User: What is the target, and where on it does the binder sit?

Expert: It is a (4Fe-4S)-binding protein from a Flavobacteriales bacterium, possibly just one domain of it. The site is made largely of loops, flanked by helix and strand residues.

User: Here is the target sequence: MSDQQHRDYSNDAITVHWHPEKCIHSGNCVRGLPGVFDTKRRPWIDVNGANADRVQAQVERCPSGALSATRKGAEIAQTAQGPEVEVSANGPLLLKGTCLVKHADGRTETREKVTAFCRCGSSSNKPYCDGTHRKVDFSG

And the starting design, a 78-residue minibinder: SNNMSLKELLAMLRRHSEIGMRYQGRNTTLSLDEIAEQVMGLMEVELEATDIDAFRLFEKHIEEVRRAYRQMARDILQ

Structure prediction before any mutation:
Amino acid sequence: MSDQQHRDYSNDAITVHWHPEKCIHSGNCVRGLPGVFDTKRRPWIDVNGANADRVQAQVERCPSGALSATRKGAEIAQTAQGPEVEVSANGPLLLKGTCLVKHADGRTETREKVTAFCRCGSSSNKPYCDGTHRKVDFSG
Amino acid sequence: SNNMSLKELLAMLRRHSEIGMRYQGRNTTLSLDEIAEQVMGLMEVELEATDIDAFRLFEKHIEEVRRAYRQMARDILQ
Repeated sequence: MSDQQHRDYSNDAITVHWHPEKCIHSGNCVRGLPGVFDTKRRPWIDVNGANADRVQAQVERCPSGALSATRKGAEIAQTAQGPEVEVSANGPLLLKGTCLVKHADGRTETREKVTAFCRCGSSSNKPYCDGTHRKVDFSG
Repeated sequence: SNNMSLKELLAMLRRHSEIGMRYQGRNTTLSLDEIAEQVMGLMEVELEATDIDAFRLFEKHIEEVRRAYRQMARDILQ
């Protein structure tokens, strides 16, 4: 797969990626956000013409994928907020997303998607949940 | 490339614009002239990014191109 003729349009919050060769001329962007997408202007894309949420929503409506967007604060925002941890009623902690687990003996392990950490203290597979919280009627 | 004729340009424009014309005719309430202008403008920015020689010929003959887009909309959507 080759992306040899794309163009980027950026401000501090968002980059819009345009692949002219994929465009079917639907006009969705020009009609939906004329302050951002205006073929009579050069450059024809001005990412300052709307807030980043509106720009992202509009490019996601592109039927051919010729437009897409990357938020500049996405990695920083995730780092500042940290990964999501869900506390299961009477059960494990669920860490959403990829994490690196450093074990007490120094071994490291990469876990993906969702990791269930024992909260009851009785798992036979610590630090991970093995379902023992149900057998011991853990409450929490 | 360099020596593309206006006739060759207009044929290329039709090949690359028909899908957008049909999409807009089916998905909007725009008039034929409005669709023609919108597809023409989108093709113009595409050519400027991908084929500078075709873009220069497009700009040189802008009124003939505009007339061709209006006729194309009538042919395709009526």

How do they meet?

Expert: The binder's first two helices and the loop between them lie against the target's C23 to G27 loop and nearby residues, including W18, P20, R31, T39, R42 and W44. All structures and outcomes here are model predictions, with no experimental testing behind them. Each candidate is one binder mutation compared with the baseline, the best design so far.

User: Is E to R at position 46 a neutral change as far as binding goes?

Expert: No, it is predicted to be highly detrimental. In the binder's second helix, E46 rests against target P20 and hydrogen bonds to target H25. With arginine, no reliable bound arrangement emerges. Its long, positively charged side chain may be a poor partner for that histidine.

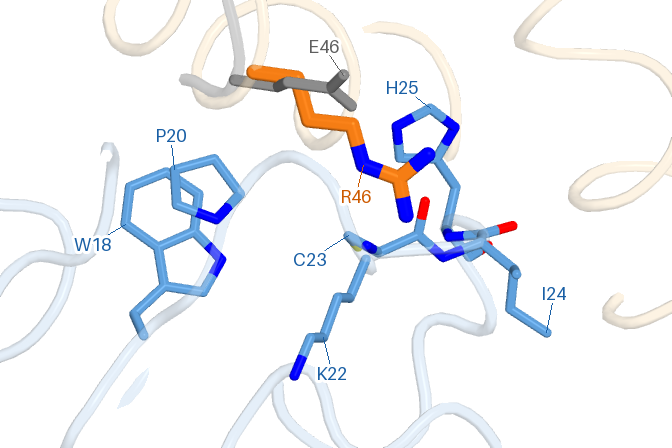
E to R at position 46, overlaid on the baseline pose near target P20 and H25, with the old side chain gray, the new one orange and target residues blue. Each close-up shows one of several predicted models, with close polar atoms joined by dashes; only those that persist from model to model count as bonds in the text.

User: Tell me if L to W at position 30 compromises binding.

Expert: Yes, predicted binding is compromised. L30, in the binder's loop, only grazes target R31. Tryptophan lies against that arginine, but binder Q38 loses both its packing and its hydrogen bond there. The new contact seems to cost more than it provides.

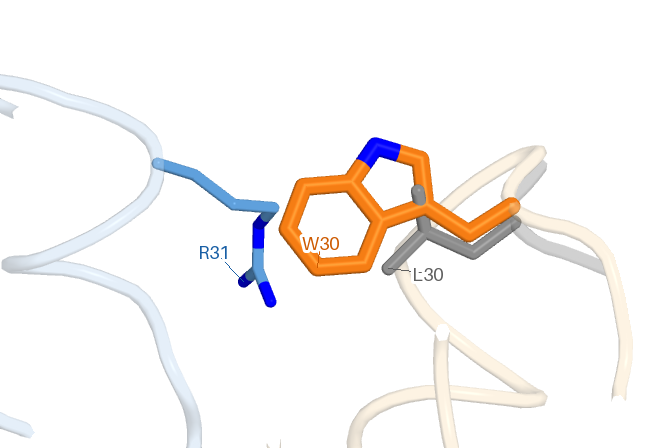
L to W at position 30, beside target R31.

User: Is L to A at position 32 likely to strengthen binding?

Expert: No, it is expected to weaken it. Neither residue makes lasting contact with the target from this spot in the second helix, so the interface offers no explanation. Leucine may help support the binder's own fold.

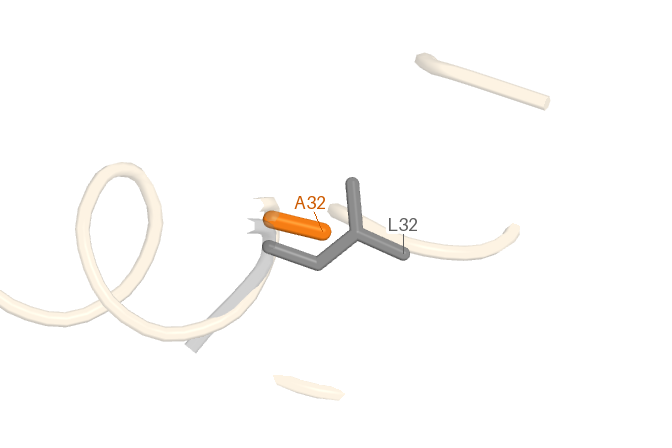
L to A at position 32, with no target residue near enough to draw.

User: Help me understand the effect of V to I at position 45 on how well the binder recognises the target.

Expert: Predicted recognition improves. Both side chains sit against target W18, T39 and W44 from the second helix. Isoleucine keeps valine's branched shape and adds one carbon, which probably fills this largely hydrophobic patch more snugly. This candidate becomes the baseline.

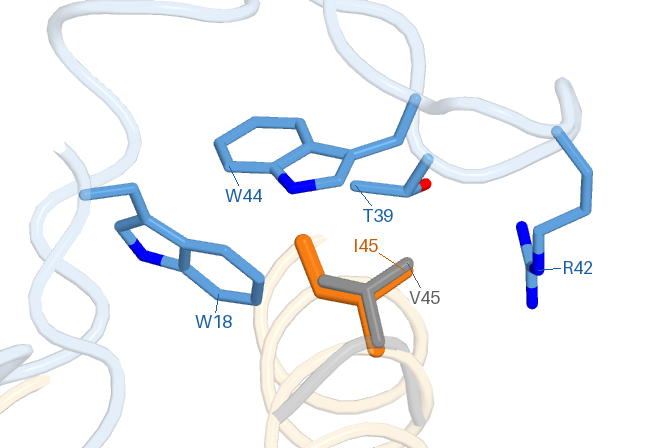
V to I at position 45, among target W18, T39, R42 and W44.

User: Does E to Y at position 48 weaken or strengthen the association with the target?

Expert: It weakens the modelled association. Binder E48, in the second helix, forms a salt bridge with target R42. Tyrosine still leans on that arginine but has no charge to pair with it. Binder E44 picks up a salt bridge to R42, apparently too little compensation, and binder A49 loses contact with target P20.

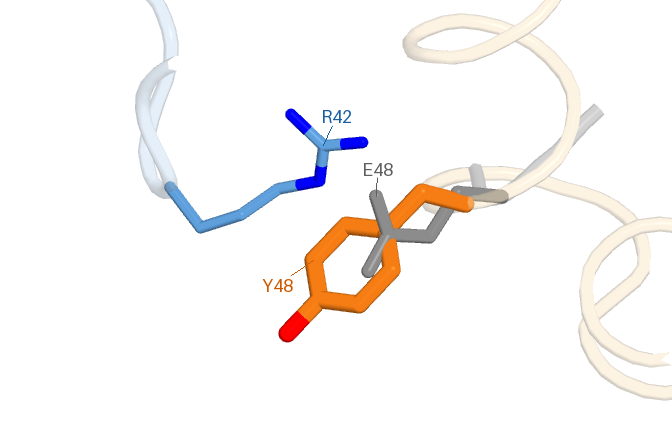
E to Y at position 48, beside target R42.

User: Is T to I at position 50 neutral for binding?

Expert: No, it is predicted to be beneficial. This second-helix position touches target P20 before and after. Replacing threonine's hydroxyl with hydrocarbon plausibly makes a better match for the nonpolar proline ring. I50 joins I45 in the baseline.

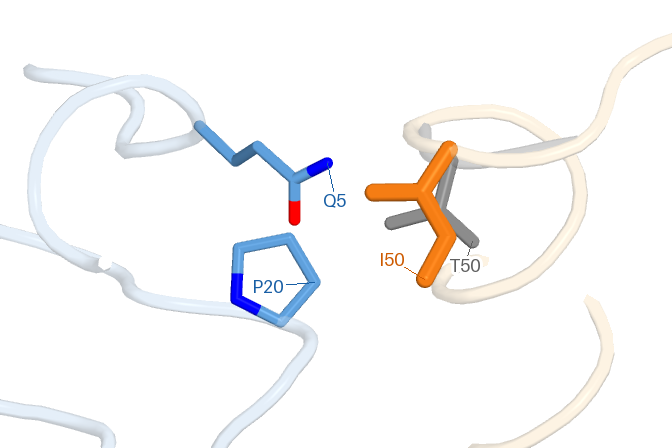
T to I at position 50, near target Q5 and P20.

User: Tell me whether E to D at position 46 compromises binding.

Expert: Yes, severely, according to the prediction. Glutamate reaches target P20 and H25, whereas the aspartate candidate has no dependable placement on the target. The charge is unchanged, so the likely problem is reach: aspartate is one carbon shorter.

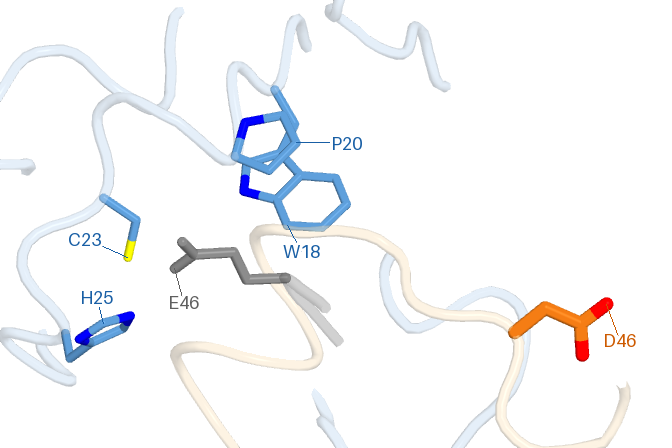
E to D at position 46, overlaid on the baseline pose near target W18, P20, C23 and H25.

User: Is H to L at position 16 likely to strengthen binding?

Expert: No, it probably weakens it a great deal. This first-helix residue hydrogen bonds to target H25 through its backbone, and leucine keeps that bond. Farther away, binder A49 loses its backbone hydrogen bond to target R7. That could reflect a shift in how the binder sits, but the local contacts don't account for so large a drop.

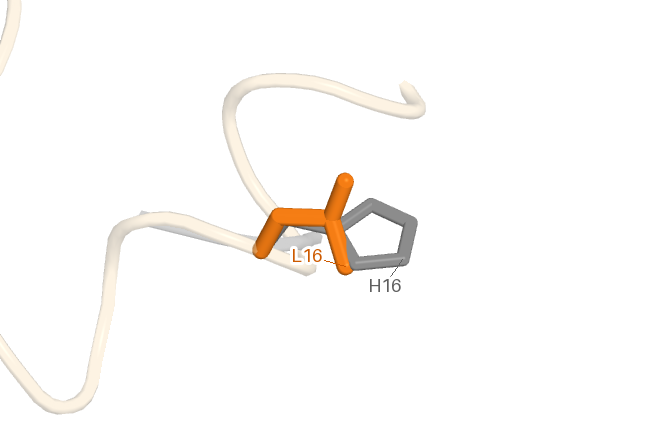
H to L at position 16, with no target residue close enough to show.

User: What does E to Y at position 46 do to recognition of the target?

Expert: Recognition looks essentially the same in the prediction. Tyrosine gives up glutamate's hydrogen bond to target H25 and packs against both H25 and P20. Binder H16 and V39 also lose their contacts with H25. The ring's packing may roughly offset those losses, which suggests a negative charge isn't essential here. The baseline keeps E46.

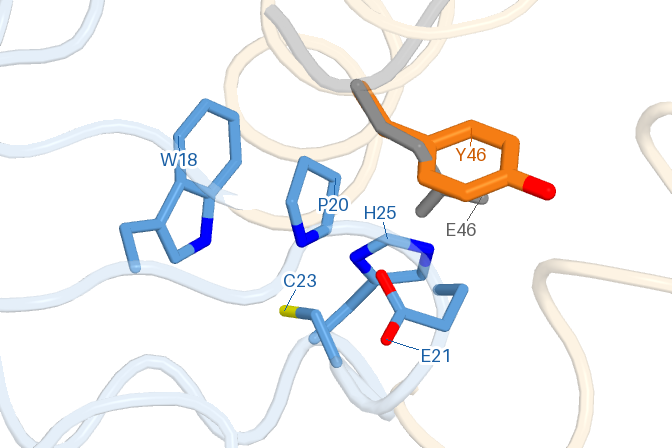
E to Y at position 46, near target W18, P20, E21, C23 and H25.

User: Does I to F at position 45 weaken or strengthen the association?

Expert: It sharply weakens the computed association. Phenylalanine keeps isoleucine's contacts with target W18, T39 and W44 and adds R42, while binder L42 gains contact with W44. However, binder E48 no longer packs against target R42, nor binder A49 against target W18. The ring appears too bulky, disturbing its neighbours.

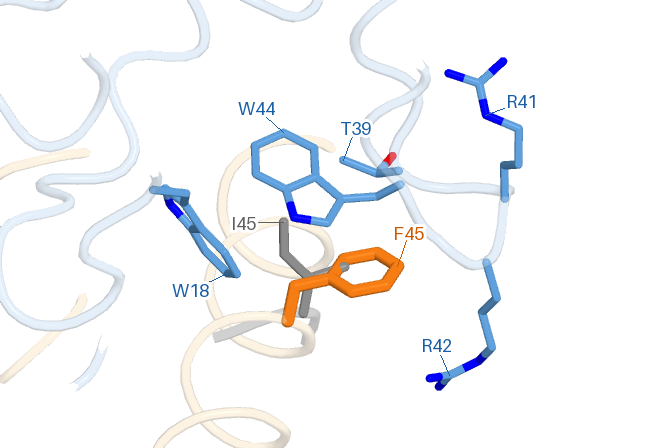
I to F at position 45, among target W18, T39, R41, R42 and W44.

User: Is I to Y at position 45 a neutral change?

Expert: No, the predicted harm is large. Where isoleucine nestles against target W18, T39 and W44, tyrosine leaves the binder without a credible docked position. Together with phenylalanine, this suggests the patch has room for a branched aliphatic side chain but not an aromatic ring.

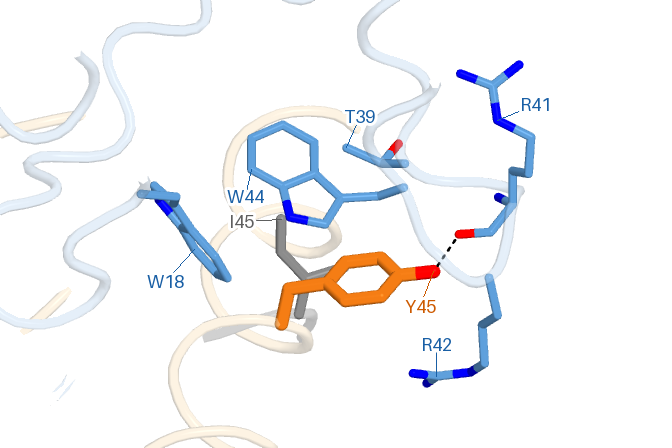
I to Y at position 45, with target W18, T39, R41, R42 and W44.

User: Tell me if Q to W at position 38 compromises binding.

Expert: Yes, predicted binding is badly compromised. From the second helix, Q38 lies against target V30 and R31 and hydrogen bonds to R31. The tryptophan candidate yields no trustworthy complex. Its ring is much larger and lacks the amide oxygen that can accept a hydrogen bond from arginine, and either difference could be responsible.

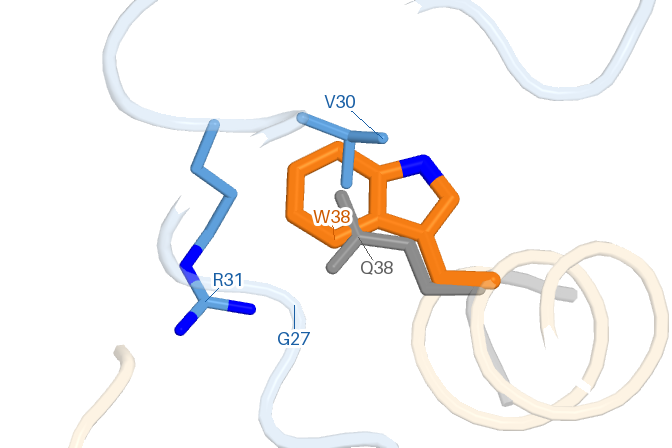
Q to W at position 38, near target G27, V30 and R31.

User: Is Q to M at position 24 likely to strengthen binding?

Expert: No, it is expected to weaken it greatly. Q24, in the first helix, hydrogen bonds to the backbone of target H25 and S26, and also to R31. Methionine is similar in size but only brushes that region. Binder Q38 also loses its bond to R31, and binder V39 its contact with H25. The amide seems to hold a wider network together.

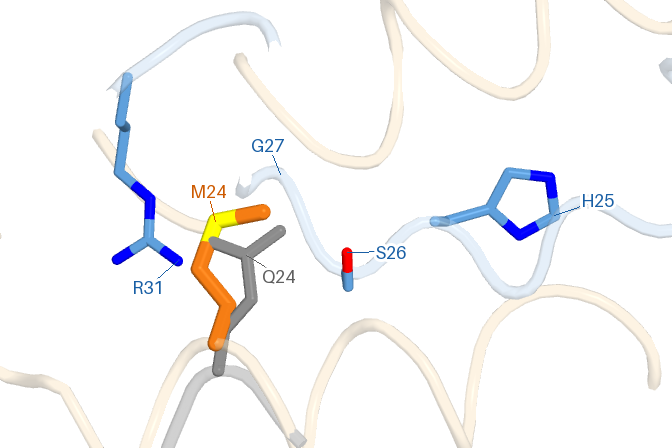
Q to M at position 24, near target H25, S26, G27 and R31.

User: How does L to E at position 42 affect recognition?

Expert: Predicted recognition suffers heavily. Binder L42, in the second helix, sits against target H25 and T39, and with glutamate the binder's placement becomes uncertain. A likely reason is the cost of pulling a charged group out of water into a spot suited to hydrocarbon.

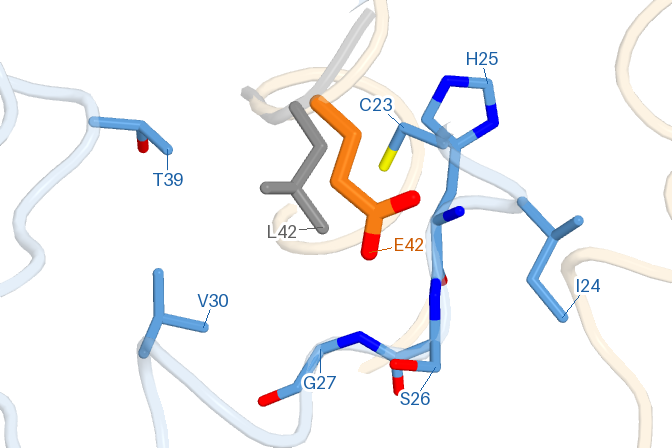
L to E at position 42, overlaid on the baseline pose near the target's C23 to G27 loop, V30 and T39.

User: Does M to N at position 43 weaken or strengthen the association?

Expert: It is predicted to weaken it markedly. Binder M43, also in the second helix, covers part of target H25, while asparagine gives no convincing bound structure. Being shorter and polar, it probably cannot supply that cover, and it is also less favourable in a helix.

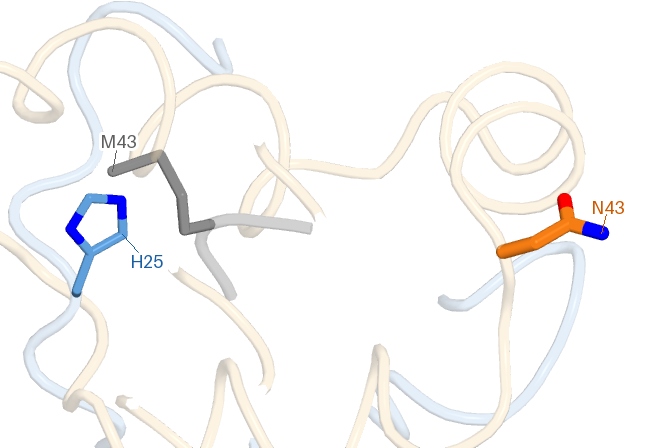
M to N at position 43, overlaid on the baseline pose beside target H25.

User: Is E to Q at position 46 neutral as far as binding goes?

Expert: No, it is computed to be beneficial. Glutamine retains the contact with target P20 and the hydrogen bond to H25, and adds packing against H25 and hydrogen bonds to the backbone of target P20 and C23. It has glutamate's reach, but its amide can donate hydrogen bonds to backbone carbonyls, which likely explains the gain. It enters the baseline.

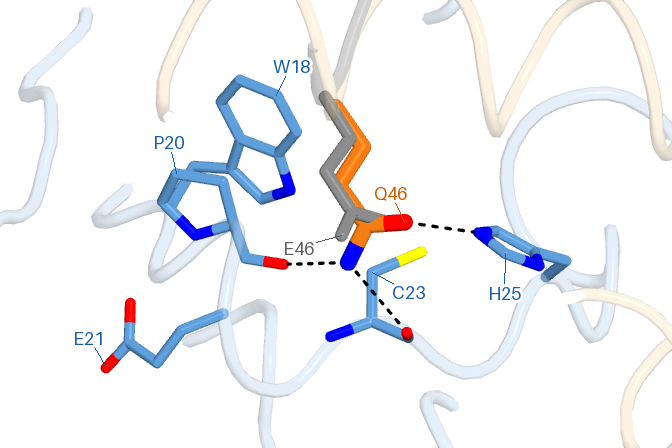
E to Q at position 46, near target W18, P20, E21, C23 and H25.

User: Which design is best overall?

Expert: The one combining V to I at position 45, T to I at position 50 and E to Q at position 46. Its predicted binding is far better than the starting design's, and its interface is modelled with confidence.

Its sequence is: SNNMSLKELLAMLRRHSEIGMRYQGRNTTLSLDEIAEQVMGLMEIQLEAIDIDAFRLFEKHIEEVRRAYRQMARDILQ

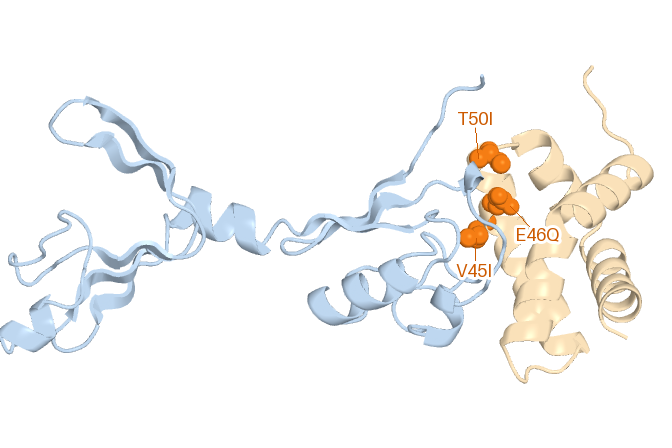
The final complex, with the target pale blue, the binder pale orange and the side chains that differ from the start as orange spheres.

User: So what does this target want from a binder?

Expert: The predictions favor a binder that surrounds target H25, with nonpolar side chains at binder positions 42 and 43 and glutamine at 24 and 46 to hydrogen bond with the nearby target backbone. They also favor isoleucine at 45 against target W18, T39 and W44, isoleucine at 50 against P20, glutamine at 38 for R31, and glutamate at 48 for R42. Binder I19, G20 and Y23 add contacts along target I24 to N28, though no candidate probes them.

They disfavor aromatic rings at 30, 38, 45 and 48, and the loss of the amide at 24, as well as glutamate at 42 and asparagine at 43. Position 46 tolerates tyrosine but not short aspartate or positive arginine. Binder H16 and L32 also look worth keeping, even though their side chains make no steady contact with the target.